The target was a DUF4391 domain-containing protein from Verrucomicrobiota, or possibly one domain of it.

Target sequence: MKEFPSSSVVDKVFSESKFFKKLALSKRTLPFGTIEKIVWRNKISATTVNVKEGESVKEIQVFEVILKRDAISEAILKTIDNNIPYHILYLIRFEDKYQAWLGYKEVNSVGVSLTIKNYNKTSWLNFDELPLEINGLTLDDVYDNFLSQINSNIEQNNDAPIALRSRIDNAEAIRKLEAEIEKLTAKLFKEKQFNKQVKLNEKLKILKTNLETIKNG

The starting design was a 66-residue minibinder: SMSRAERFARLLEELARSGDEEEAAEVFERGLKRMDMEDFMEYLDGADDEQFEIYQSLMERVRRRR

Folding the sequences together gives this model.
């Protein structure tokens, strides 16, 4: 990608804020120790770039998350997103490689971004290969275009060695989950007791959700 | 004149005294909409432990209203 406009630059270390430190302490079971630093890199708004305020999207923050190793916990990003009422575009960095992540936030009736649903992400890319550009008349358009840019890049990338390892691990996890789902579905088909059917169906729902998470992650 | 962060802090203190949790959540949401990210960060970095707890409680309530 090209750098975002200089008028949008913030360059403040978010991970040194009292707020971030309080979040990390409140969620001690999450692997915050895998993060070296979080930089609030840019603020994309009607006051920093030449776009109009959206009906739903008022601002988009750009956070660079610098990792100590090649893995990021989605739960950490959800913790940040659930406590900041704006859309956040994450540039996840390990060494000289990047992933772009963007969470889909449901917006309530007053236009505040409150609840994260899922994340869209790219493969690991060089900075100049990131498919991000500010495009659209309103911030609603810009947000939708970022989602589209991120989604279209997943299918077009050849894997770096790190990304190849992650895909192989995901493919094996997918295969194991599919096999377990098939096994439990056959068991559910043969089960005659209603209470046991309910328990099997609940377990199947969990496994199918996990499978969808891995396929979409 | 008060900054937006200071007005938001005062709003949260008034909401903490409210007995109507649903009204408090609605007022909180409107208060969030008046601030930009810089106002928001000024408030959160200035918040003490009690203010932080109130903020988290109101955010959780707003998320559950969906």
């Amino acid at each position: 990608m090209k750098e975002f406009p200089s008028s949008s630059v913030v360059d403040k270390v978010f991970s040194e804020s009292k707020f971030f430190k309080k979040l990390a302490l409140s969620k001690r079971t999450l692997p915050f120790g895998t993060i070296e630093k979080i930089v609030w890199r840019n603020k994309i708004s009607a006051t920093t770039v030449n776009v109009k305020e959206g009906e739903s999207v008022k601002e988009i923050q750009v956070f660079e998350v610098i990792l100590k190793r090649d893995a990021i916990s989605e739960a950490i990003l959800k913790t940040i997103d659930n406590n900041i009422p704006y859309h956040i575009l994450y540039l996840i960095r390990f060494e000289d490689k990047y992933q772009a992540w963007l969470g889909y936030k449901e917006v309530n009736s007053v236009g505040v971004s409150l609840t994260i649903k899922n994340y869209n992400k790219t493969s690991w890319l060089n900075f100049d290969e990131l498919p991000l550009e500010i495009n659209g008349l309103t911030l609603d358009d810009v947000y939708d275009n970022f989602l589209s840019q991120i989604n279209s890049n997943i299918e077009q990338n050849n894997d770096a060695p790190i990304a190849l390892r992650s895909r192989i691990d995901n493919a094996e996890a997918i295969r194991k989950l599919e096999a377990e789902i098939e096994k439990l579905t056959a068991k559910l088909f043969k089960e005659k007791q209603f209470n046991k059917q309910v328990k099997l169906n609940e377990k199947l729902k969990i496994l199918k959700t996990n499978l969808e998470t891995i396929k979409n992650g | 004149s008060m900054s937006r962060a200071e007005r938001f802090a005062r709003l949260l203190e008034e909401l903490a005294r409210s007995g109507d949790e649903e009204e408090a959540a609605e007022v909180f949401e409107r208060g969030l909409k008046r601030m930009d990210m810089e106002d928001f960060m000024e408030y959160l970095d200035g918040a003490d432990d009690e203010q932080f707890e109130i903020y988290q409680s109101l955010m959780e309530r707003v998320r559950r209203r969906r």

The site combined target helices bearing F14, F19, K22 and N83, strands bearing W40, K43 and Y86, and loops bearing P85 and V110. All structures and effects on binding described here were computational predictions, not measurements.

With D36S and D45E in place, the binder was predicted to match the working design, initially the starting sequence. Serine in the loop before helix 3 gave up a salt bridge to target K43, but also escaped the like charge of target E59, perhaps an even trade. In helix 3, the longer E45 reached target S17 and K18, keeping a hydrogen bond to the K18 backbone while losing one to F19. Neither change was kept.

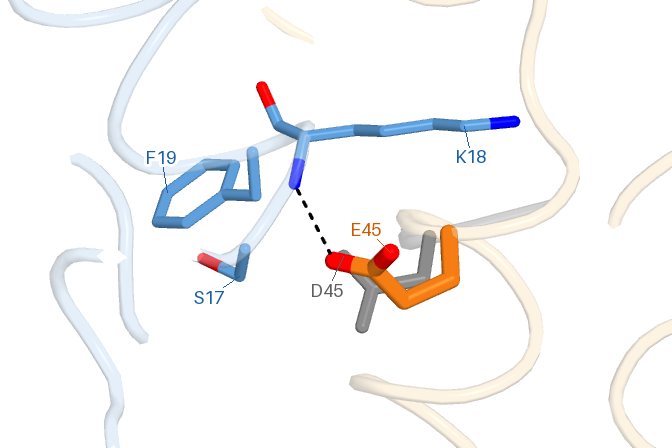
D45E beside target S17, K18 and F19, with the old side chain gray, the new one orange and target residues blue. Each close-up shows one of several predicted models, with close polar atoms joined by dashes; the discussion ignores those that don't recur across predictions.

For the D36M and M41W variant, predicted affinity stayed level. M36 lost the bridge to target K43 but, like serine, preserved the backbone hydrogen bond to Y86. In helix 3, tryptophan spread from target F14 onto K12, V13 and W40. Wider coverage brought no evident net gain, and the pair was dropped.

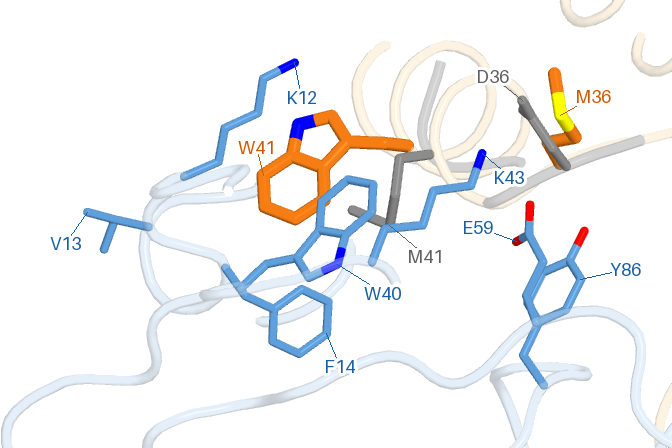
M41W and D36M with target F14, W40, K43, E59 and Y86.

When D36S and L44A were engineered in, the target was expected to find an essentially unchanged partner. S36 again held target Y86 through its backbone. Alanine in helix 3 still touched target F19, and binder F40 and Y55 now met that ring too, although F40 left target I84 and D45 lost its bond to K18. The working design stood.

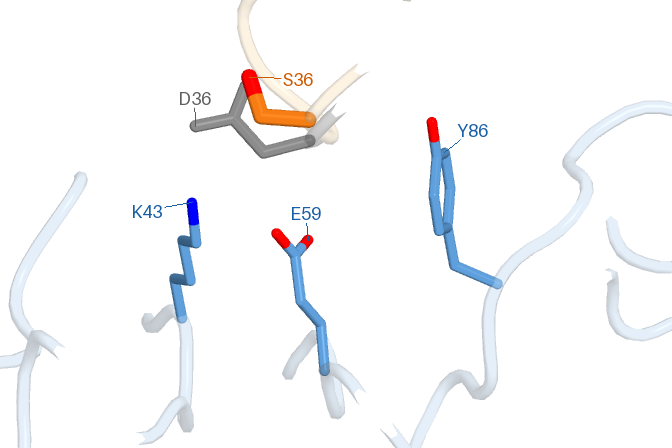
D36S with target K43, E59 and Y86.

The F40H and L44Q variant was predicted to bind far worse. Both changes put polar groups on the greasy face of helix 3. Histidine bonded to the backbone of target N83 but left I84, while glutamine abandoned F19 and only grazed its surroundings. Binder F52 also lost target F19, and D49 its bridge to K22. New hydrogen bonds apparently could not pay for the lost hydrophobic contact, and the pair was discarded.

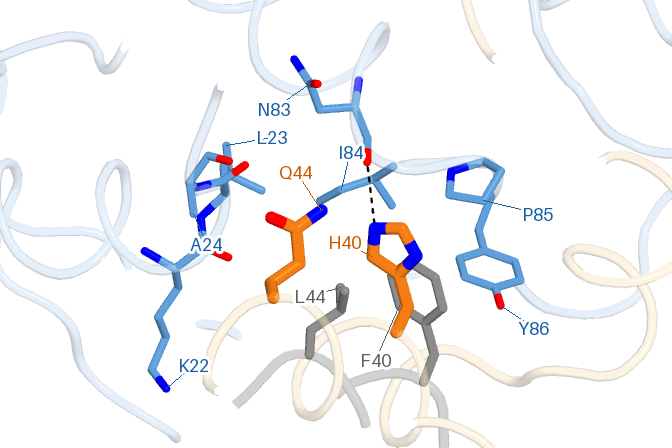
F40H and L44Q among target K22, L23, N83, I84, P85 and Y86.

As for L44K and D45L, the binder ended up with weaker predicted binding. Lysine left target F19 for L23, and leucine, whose side chain cannot hydrogen-bond, traded the bonds to the K18 and F19 backbone for contact with F14 and K22. The whole binder shifted, losing contacts as distant as helix 2. These side chains seemed poorly matched to their surroundings, and neither was retained.

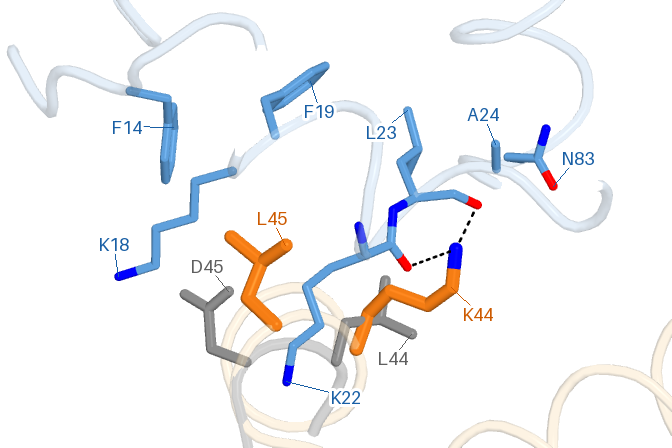
D45L and L44K near target F14, K18, F19, K22 and L23.

Versus the working design, the S1G and R63Q variant was modelled as an equally good binder. Position 1 had no lasting target contact either way. In helix 4, glutamine preserved arginine's hydrogen bond to the backbone of target N82 but no longer rested against N82 or L114, suggesting that this packing mattered little. The pair was set aside.

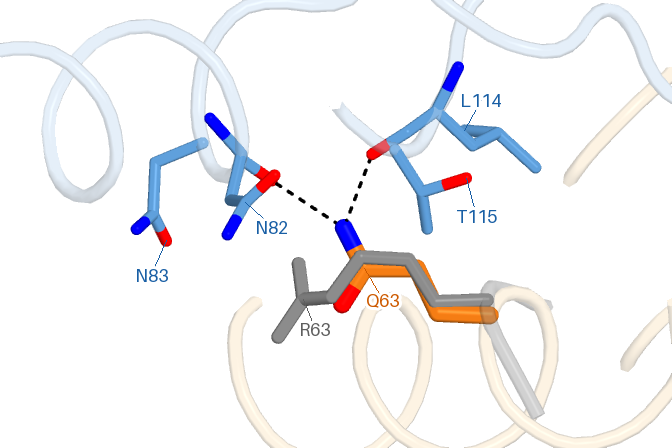
R63Q with target N82, N83 and L114.

With L44A and D45E in place, the binder was predicted to outbind the working design. A44 stayed against target F19, possibly leaving room for binder F40 and Y55, which joined it there as F40 left I84. E45 touched target S17 and bonded to the K18 backbone. Each change had been neutral alongside D36S, so the gain may have needed both, or the retained D36. This variant became the working design.

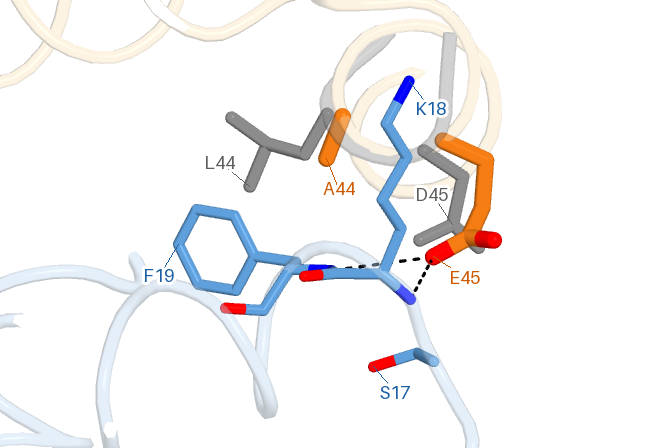
D45E and L44A with target S17, K18 and F19.

For the E29A and D49W variant, predicted affinity rose. Alanine in helix 2 gave up a hydrogen bond to target N108 and contact with V112 but still touched V110, while binder V62 picked up N108 and V112. In helix 4, tryptophan replaced a salt bridge to target K22 with packing against K22 and L25. A broad ring can cover a lysine's hydrocarbon stem, which may have helped, though neither change was tested alone. Both were carried forward.

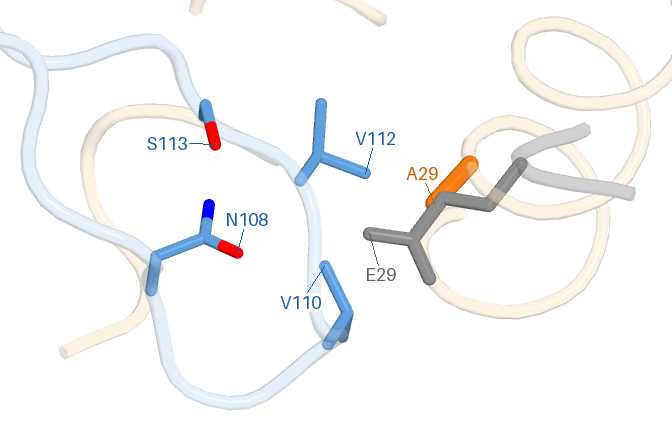
E29A with target N108, V110 and V112.

When K33R and Q56L were introduced, the target was expected to find neither a tighter nor a looser partner. Arginine in helix 2 stayed against target G111 and added a backbone hydrogen bond to K58. Leucine in helix 4 settled against target N83, which glutamine had only brushed. These additions apparently counted for little and were not kept.

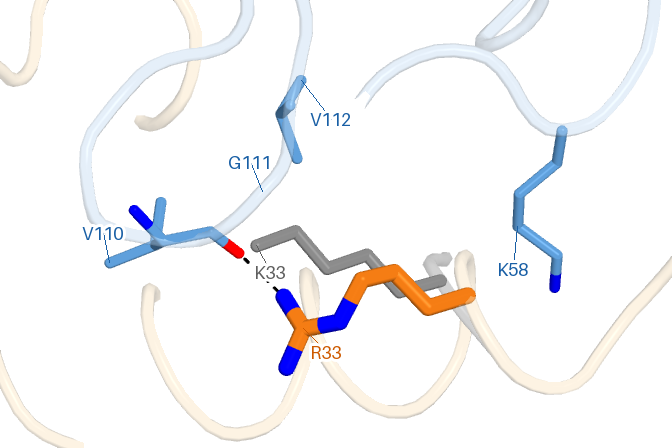
K33R with target K58, V110, G111 and V112.

The M37N and A47Q variant was predicted to bind worse. At the start of helix 3, methionine had nestled among target W40, Q61, F63, I84 and Y86. The shorter, polar asparagine gained hydrogen bonds to Q61 and Y86 but no longer reached F63 or I84. Loop position 47 kept its backbone bond to target K22, so the underfilled pocket was the likelier cause. The pair was dropped.

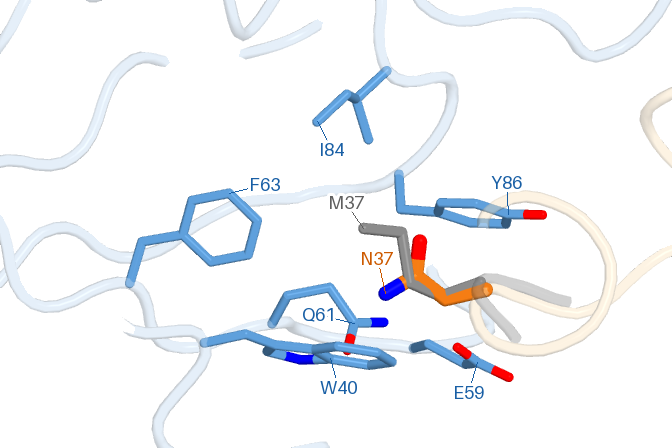
M37N among target W40, Q61, F63, I84 and Y86.

As for A47L and Y55F, the binder ended up with stronger predicted binding. L47 made the same backbone bond to target K22 as alanine had. In helix 4, phenylalanine lost tyrosine's hydrogen bond to the backbone of target N83 but still lay against F19 and N83. Binder F40 regained target I84, and Q56 bonded to target S26. Removing the hydroxyl may have let the hydrophobic cluster settle, although its share could not be separated from the leucine's. Both entered the working design.

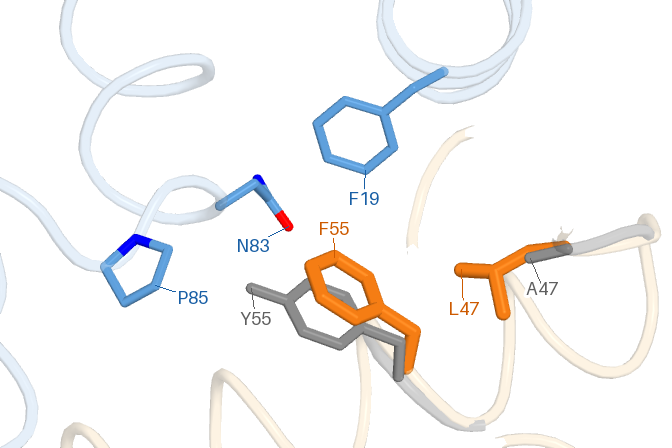
Y55F and A47L, with target F19, N83 and P85.

Versus the working design, the L32K and M59V variant was computed to be a much weaker binder. Lysine in helix 2 still touched target P85 and gained a backbone bond to Y86, but brought a charge to a nonpolar contact. Valine, short and less suited to a helix, scarcely reached target N83, where methionine had rested. Nearby in helix 4, Q56 and R63 lost their hydrogen bonds to the target. Either change could have been responsible, and both were discarded.

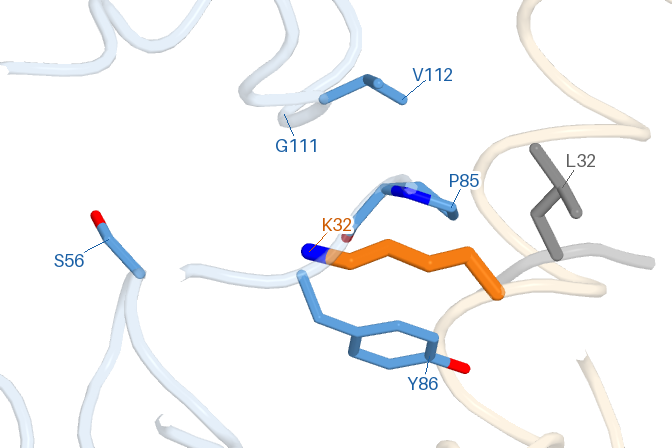
L32K with target P85, Y86 and V112.

With E38L and F40W in place, the binder was predicted to underperform the working design. Leucine in helix 3 kept contact with target W40 but forfeited the salt bridge to K43. The binder's new tryptophan touched the same target residues as phenylalanine had: F19, I84, P85 and Y86. The lost charge pair was the visible cost, though the larger ring may also have crowded the site. Neither change stayed.

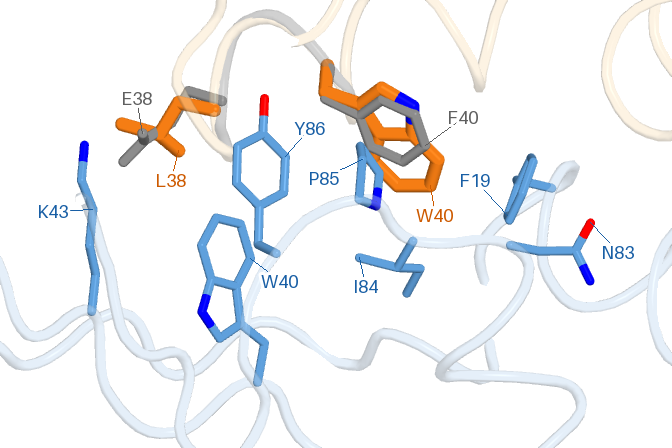
F40W and E38L with target F19, W40, K43, I84, P85 and Y86.

For the E45L and F55S variant, predicted affinity fell. Leucine still touched target S17 but lost K18 and the hydrogen bond to its backbone. Serine was too small to replace the ring against target F19 and N83, and made no lasting contact. Both losses plausibly contributed, and the working design stood.

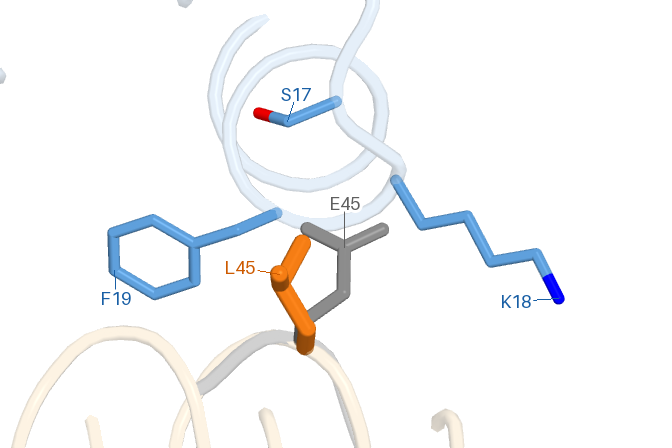
E45L with target S17, K18 and F19.

When L32F and M37L were engineered in, the target was expected to find a looser partner. Phenylalanine swapped target P85 for V112. Branched leucine stayed in the methionine's pocket but lost target I84 and the backbone bond to E59, while neighboring binder E38 lost its bridge to K43. Hydrophobicity alone seemed insufficient without the right shape, and the pair was dropped.

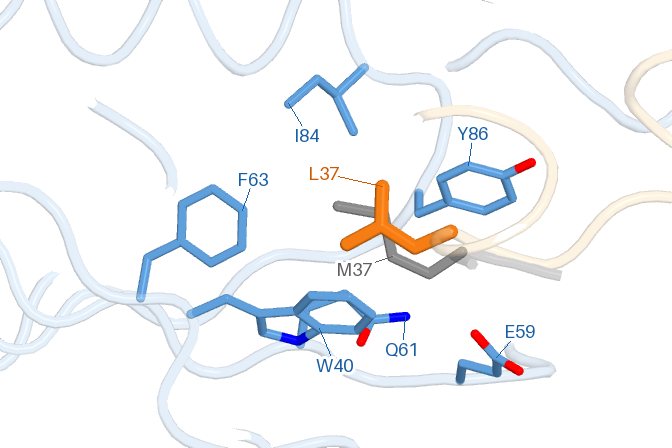
M37L among target W40, E59, Q61, F63, I84 and Y86.

The best design overall came from round 11 and carried E29A, L44A, D45E, A47L, D49W and Y55F. It was predicted to bind far better than the start, with a confidently modelled interface.

Final sequence: SMSRAERFARLLEELARSGDEEEAAEVFARGLKRMDMEDFMEYAEGLDWEQFEIFQSLMERVRRRR

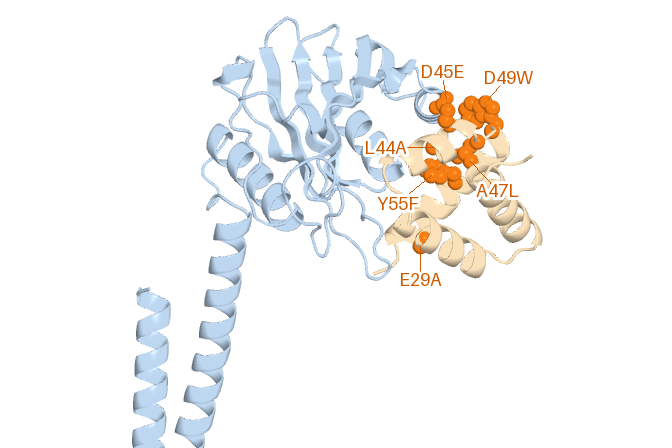
The whole final complex, with the target pale blue, the binder pale orange and side chains that differ from the start as orange spheres.

Since changes came in pairs, preferences at single positions remained inferences. The predictions favored a hydrophobic center: flexible methionine at binder position 37, reaching target F63 and I84, and phenylalanines at 40 and 55 with a small alanine at 44, gathered around target F19. They also favored keeping leucine at 32 against target P85 and methionine at 59 against N83.

Around that center, the favored binder had glutamate at 38 to pair with target K43, glutamate at 45 to bond to the K18 backbone, and tryptophan at 49 over K22 and L25. Alanine sufficed at 29, positions 36 and 47 hydrogen-bonded through their backbones, and 33, 41, 56 and 63 appeared tolerant. The predictions argued against polar or charged residues at 32, 37, 40 and 44, shorter side chains at 37 and 59, loss of the ring at 55, and leucine in place of the acids at 38 and 45.